# Substitutions in a minibinder against HMPREF0554_1924

The target is the putative regulatory protein HMPREF0554_1924 from Leptotrichiaceae: MKTLNIGFNNFVIDEHVISIIVPDTAPARRLREDAKNRDSLIDATAGRKTRAIIIMDNGFVILSAVNVETLIQRIEQNND

The starting design is a 73-residue minibinder: SKRVRRVARFLQRNVRRFLKFIRRLAREGGGSEEARERRRLYLDVLRDQPVSYARILRRAAEEEEEEEEEEEQ

Structure prediction before any mutation:
Amino acid sequence: MKTLNIGFNNFVIDEHVISIIVPDTAPARRLREDAKNRDSLIDATAGRKTRAIIIMDNGFVILSAVNVETLIQRIEQNND
Amino acid sequence: SKRVRRVARFLQRNVRRFLKFIRRLAREGGGSEEARERRRLYLDVLRDQPVSYARILRRAAEEEEEEEEEEEQ
């Protein structure tokens, strides 16, 4: 079972990640608000600027201060 | 390039996972308006990913060009 480091010693299970998206688009803002209204929004930014939104297959949405390309690199390294 | 291939592989991985998740939302939602709106939202998110990732790759290329220009000066 492989884990993805999403910053500040927070980890998610790689196999349960659906996608990683940028936070600055209209669909991303709507997704963030939807998850907050469902009590399914997790803030893992430690107060830093949100640079990525991580979508989990259980419906949770996680905010990370690590940028999207870096998170993709980490997932690809897990698969090597 | 490595960056493009990496992003493309990640997008391909995501399509199957997204569709599976969206189908599950449809089954579990029971036809409610909230479930339909959330499914549309996730479809919009899926549709937007190629545009968002193209922007990320373009910025990375621009940063590389700027670094090369600075080194030439």

The binder lays two helices across a site centered on target strand residues Ile18, Ser19, Ile20, Ile21 and Ile55. Target helices flank this patch, supplying Arg30, Leu31 and Asp34 in one region and Glu69, Ile72 and Glu76 in another. Every structure and outcome described here is computed, not measured.

Each trial modifies the baseline, the best design so far, and substitutions carry forward only when they improve on it.

## Trial 1: F21L

Binder Phe21 rests against target Ile18 and Asp57. With leucine there, the predicted effect is neutral. Leu21 keeps only Ile18, so the full ring seems dispensable, although new contacts elsewhere may compensate.

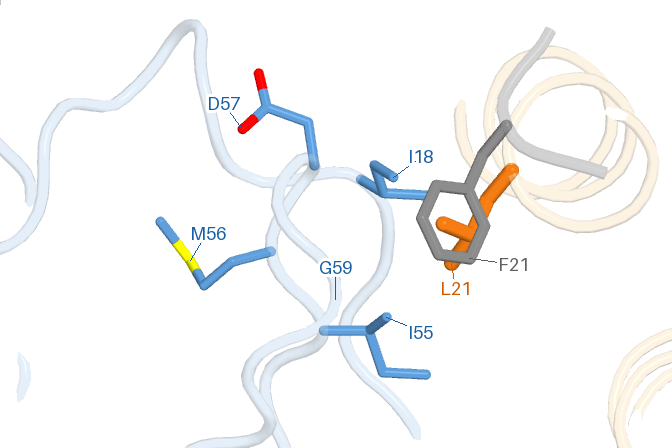
F21L, with the old side chain gray, the new one orange, and target residues including Ile18 and Asp57 blue. Throughout, dashed lines are the polar contacts of just the one model drawn; the text counts only contacts that most of the models share.

## Trial 2: R6K

Arg6, in the binder's first helix, lies along target Ile72, Gln73 and Glu76. Lysine comes out level in the prediction. It touches only Glu76, but keeping a positive charge near that acid may be enough.

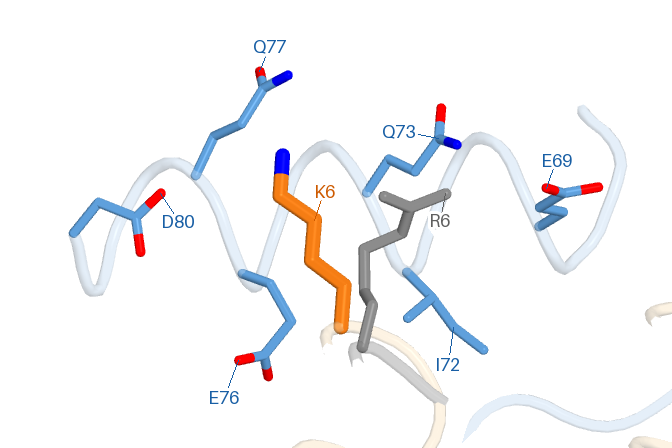
R6K beside target Ile72, Gln73 and Glu76.

## Trial 3: D44E

Asp44, in the binder's second helix, forms a salt bridge with target Arg30. Lengthening it to glutamate leaves predicted binding about the same. The bridge persists, apparently tolerating either length.

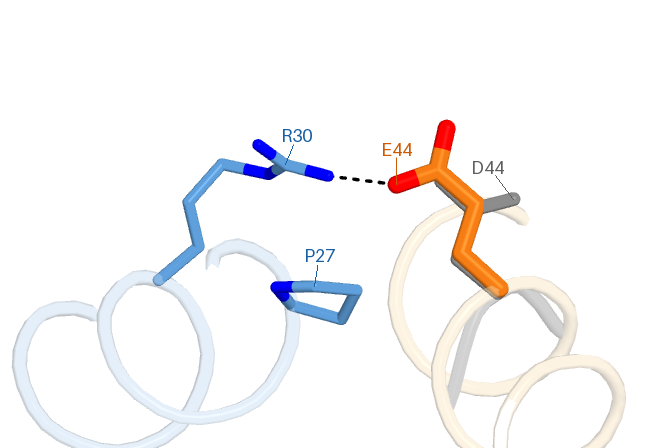
D44E with target Pro27 and Arg30.

## Trial 4: R3K

Binder Arg3 makes a salt bridge to target Glu69. Lysine is computed to be favorable, and R3K enters the baseline.

Lys3 trades the bridge for packing and a backbone hydrogen bond with target Gln73. Binder Arg9 also gains a hydrogen bond to the backbone of target Glu76, and binder Asp48 meets target Thr25, so the benefit may lie in a subtly different fit.

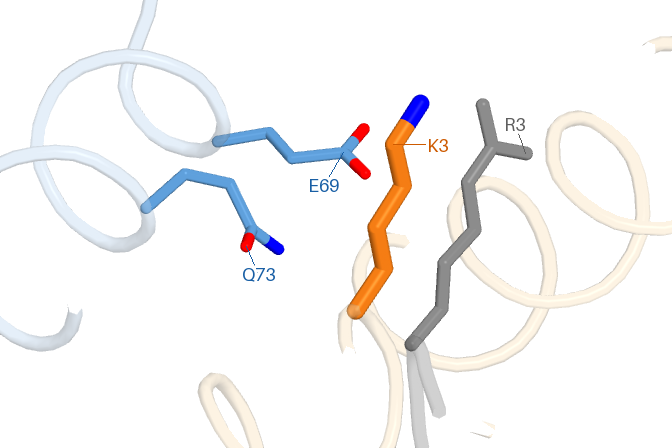
R3K near target Glu69 and Gln73.

## Trial 5: L41W

Binder Leu41 nestles among target Arg30, Leu31 and Asp34. Tryptophan is predicted to weaken binding. It retains only the Asp34 contact, suggesting that the bulky ring cannot settle where leucine does.

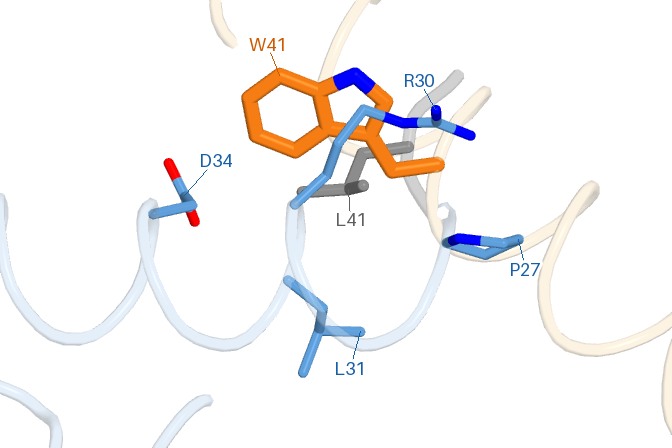
L41W with target Arg30, Leu31 and Asp34.

## Trial 6: K2P/N14H

Binder Lys2 has no lasting target contact, while Asn14 hydrogen-bonds to target Ser19 and the backbone of Ile18. With proline and histidine in their places, the design comes out ahead in the prediction and becomes the baseline.

His14 keeps the backbone bond and exchanges Ser19 for packing against target Val17. Pro2 stays off the target, and binder Lys3 loses target Gln73. Histidine may fit the surface better, or proline may suit the start of the helix, but their contributions cannot be separated.

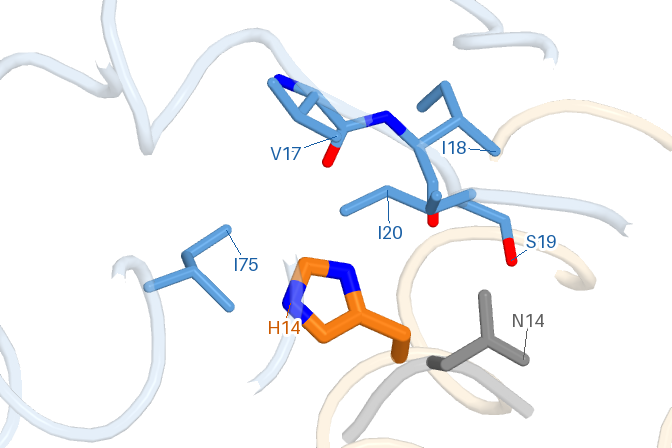
N14H beside target Val17, Ile18 and Ser19.

## Trial 7: Q49D

Binder Gln49 hydrogen-bonds to target Ser19 and the backbone of Ile20, and touches Ile21. The predicted effect of aspartate is strongly negative. Only the Ile21 contact survives. Aspartate is shorter and lacks the amide's hydrogen-bond donor, so it probably leaves an unpaired charge in the interface.

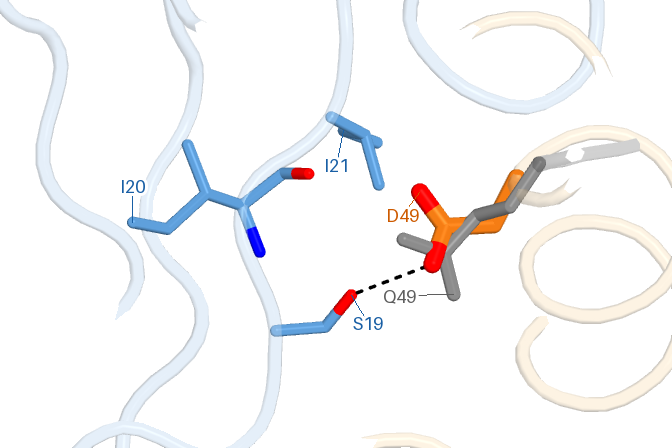
Q49D against target Ser19, Ile20 and Ile21.

## Trial 8: Y53D

Binder Tyr53 contacts target Val22, Val68 and Ile72 and hydrogen-bonds to the backbone of Ile20. Aspartate is expected to hurt badly. Asp53 holds none of these contacts, presumably because it has neither the ring to cover nonpolar side chains nor the reach to find the backbone.

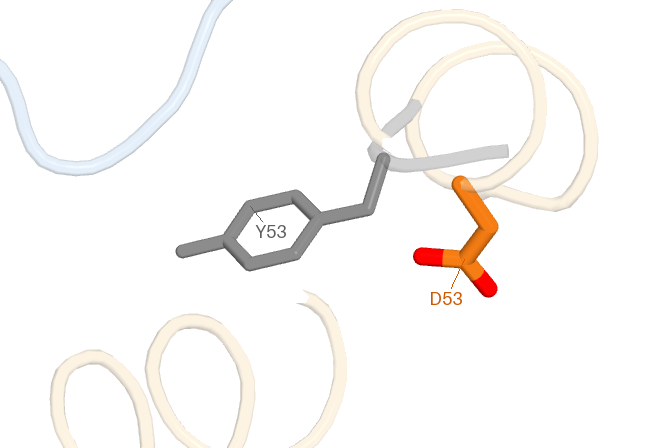
Y53D, with the old binder laid onto the new pose and no target residue close enough to draw.

## Trial 9: R13D

In the baseline, binder Arg13 forms a salt bridge with target Glu76 and touches Asn79. Reversing its charge is predicted to strengthen binding, and R13D is carried forward.

Asp13 makes no stable target contact, but binder Arg6 now bridges to Glu76. One reading is that binder Arg6, Arg9 and Arg13 crowd positive charge around one acid, and the substitution eases that competition. A salt bridge in a model is not always worth preserving.

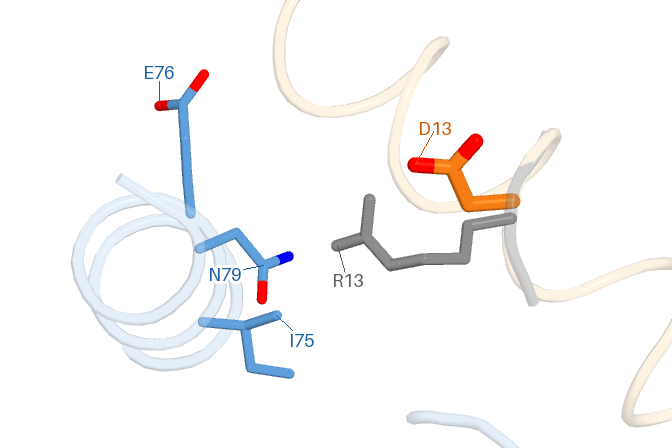
R13D near target Ile75, Glu76 and Asn79.

## Trial 10: F18W

Binder Phe18 covers target Ile18, Ser19 and Ile55. Tryptophan comes out far behind in the prediction. It keeps these neighbors and even adds a hydrogen bond to Ser19, so the contacts do not explain the loss. The larger ring may strain a close fit.

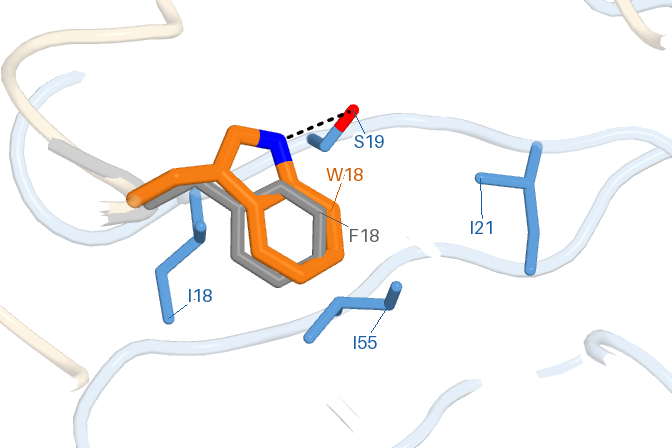
F18W with target Ile18, Ser19 and Ile55.

## Trial 11: Q12E

Binder Gln12 sits in the first helix without engaging the target. Glutamate is computed to be neutral. It finds no partner either, which probably explains why the added charge matters little.

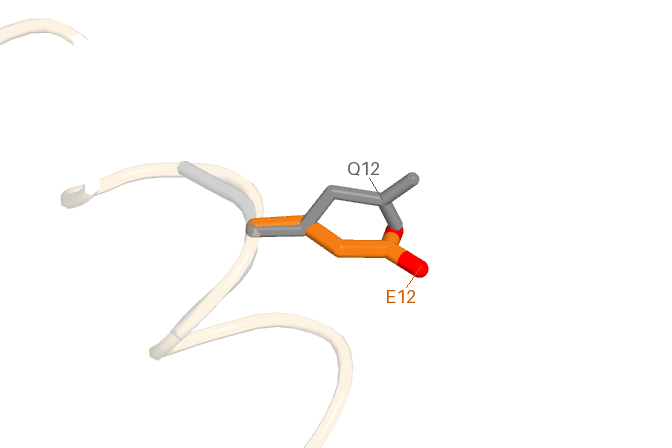
Q12E, with no target residue near enough to show.

## Trial 12: R17N/D48N

Binder Arg17 hydrogen-bonds to the target backbone at Asp14 and Val17, and binder Asp48 leans on target Pro27. Changing both to asparagine is computed to be highly unfavorable.

Asn17 loses hold of the target, while Asn48 keeps Pro27. The binder shifts, and its Arg9 loses the salt bridge to target Glu76. This trial alone cannot assign the damage to either substitution.

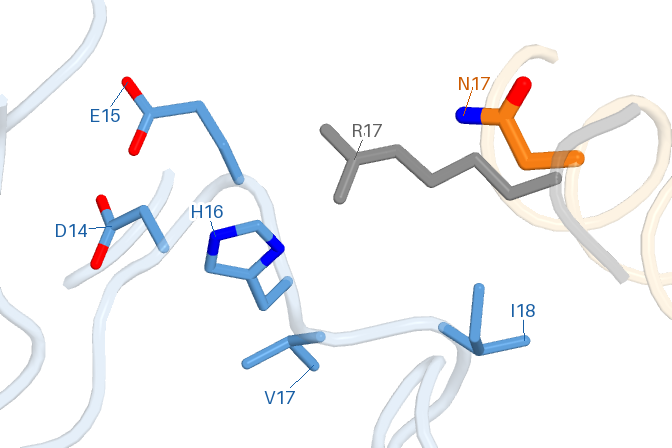
R17N alongside target Asp14 through Ile18.

## Trial 13: F18L

Leucine now replaces binder Phe18 over target Ile18, Ser19 and Ile55. The predicted effect is negative. Leu18 reaches only Ile18. Since a larger and a smaller side chain both fall behind, this patch appears to prefer phenylalanine's size and shape.

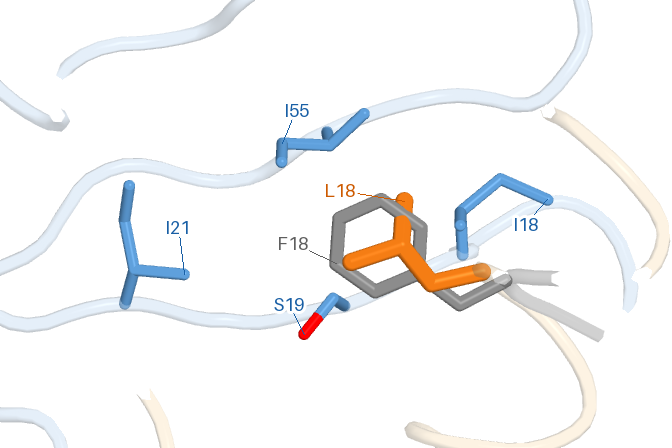
F18L with target Ile18, Ser19 and Ile55.

## Trial 14: E63Q

Glu63, in the binder's acidic C-terminal stretch, has no regular partner on the target. Removing its charge makes no appreciable difference to the prediction. Gln63 is likewise unengaged, consistent with a position outside the interface.

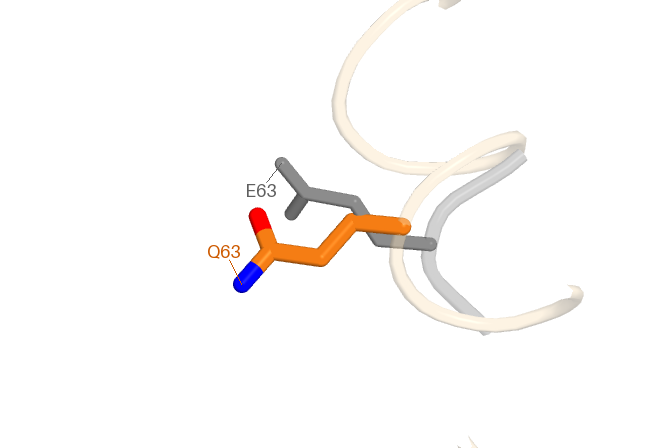
E63Q, with no target residue within drawing range.

## Trial 15: R17N

Binder Arg17, bonded to the backbone of target Asp14 and Val17, now changes to asparagine alone. Predicted binding is essentially unchanged. Asn17 merely grazes target Ile18, so those bonds seem expendable. The large loss in trial 12 therefore points to D48N, or to the combination.

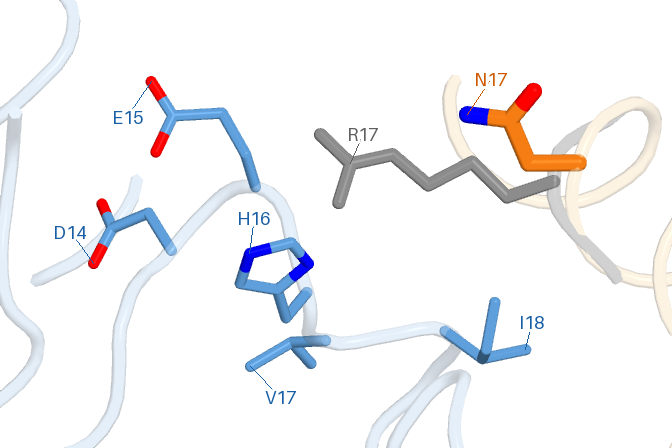
R17N near target Asp14, Val17 and Ile18.

## Trial 16: Y42W

Binder Tyr42 sits against target Leu31 and Ile55. Tryptophan is predicted to weaken binding sharply. Both contacts remain and others appear elsewhere, so the contacts offer no explanation. The wider ring may simply be hard to accommodate.

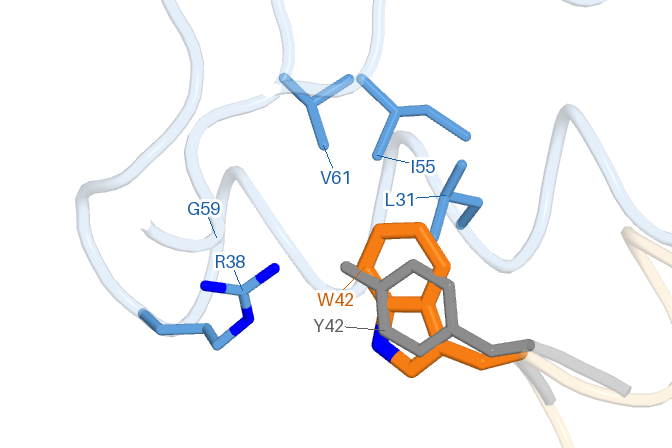
Y42W among target Leu31, Arg38 and Ile55.

## Trial 17: K3E

By now, binder Lys3 only brushes target Glu69. Glutamate comes out even in the prediction. Glu3 has no persistent target contact, suggesting that charge here matters little in this baseline.

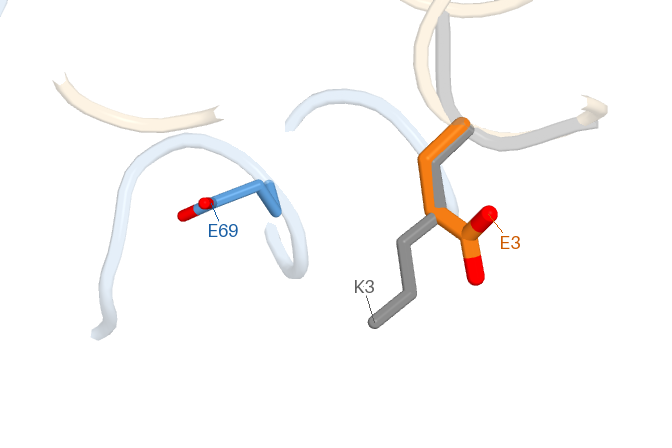
K3E near target Glu69.

## Trial 18: D48Q/A60V

Binder Asp48 contacts target Pro27, and binder Ala60 just reaches target Glu69. Together, glutamine and valine are expected to hurt substantially.

Gln48 moves to target Thr25, Val60 presses against Glu69, and binder Arg6 loses its bridge to target Glu76. Both trials that remove the charge at position 48 fare poorly, hinting that it matters, but neither changes that position alone.

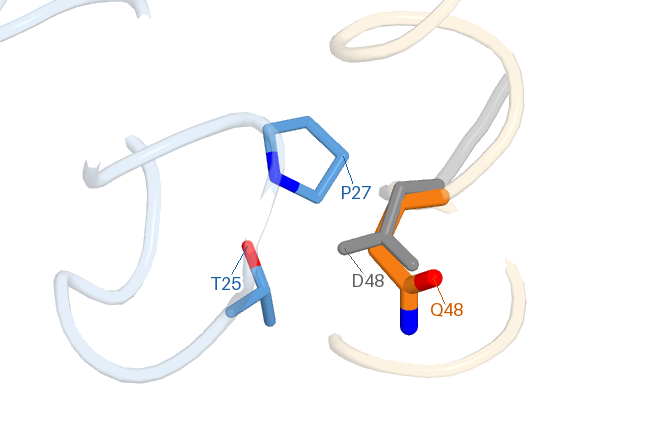
D48Q with target Thr25 and Pro27.

## Trial 19: R6Q

Binder Arg6 runs along target Ile72 and Gln73 and forms a salt bridge with Glu76. Glutamine is computed to be unfavorable. It still touches Gln73 and Glu76 but loses Ile72 and the bridge, and binder Asp13 now lies near the like-charged Glu76. Lysine also loses Ile72 yet is tolerated in the starting design, so charge is the likelier cause.

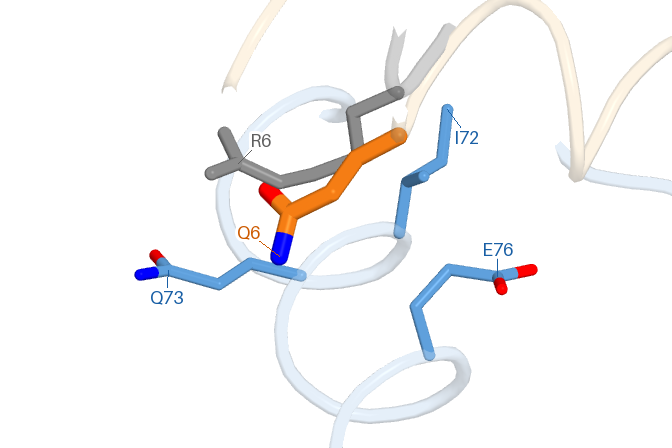
R6Q beside target Ile72, Gln73 and Glu76.

## The resulting design: K2P/R3K/R13D/N14H

The best design, reached in trial 9, comes out far ahead of the start in the prediction and has a confidently modelled interface: SPKVRRVARFLQDHVRRFLKFIRRLAREGGGSEEARERRRLYLDVLRDQPVSYARILRRAAEEEEEEEEEEEQ

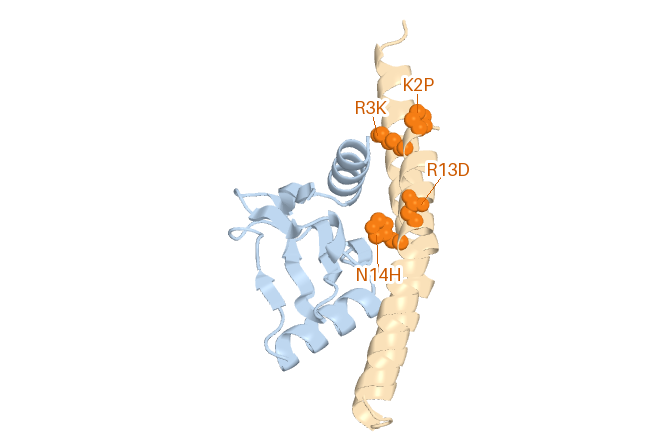
The final complex, with the target pale blue, the binder pale orange, and side chains that differ from the start as orange spheres.

## What this target wants from a binder

The predictions favor a closely fitted nonpolar core: binder Phe18 over target Ile18 and Ile55, and binder Leu41 and Tyr42 around target Leu31. Tryptophan is disfavored at all three positions, as is leucine at 18. Binder Phe10 and Val45 also cover nonpolar target surface, though neither is tested.

Binder Gln49 and Tyr53 appear to need their reach and hydrogen-bond donors to engage the backbone of target Ile20. Aspartate at either position carries a large predicted cost.

At the rim, the predictions favor a positive residue at binder position 6 near target Glu76, and aspartate over arginine at binder position 13. Either acid serves at position 44 opposite target Arg30, and keeping binder Asp48 is the cautious choice. The models also prefer binder Pro2 and His14 as a pair, and lysine over arginine at position 3, where glutamate later does about as well. Binder positions 12, 17, 21 and 63 tolerate the single substitutions tried, with no predicted gain.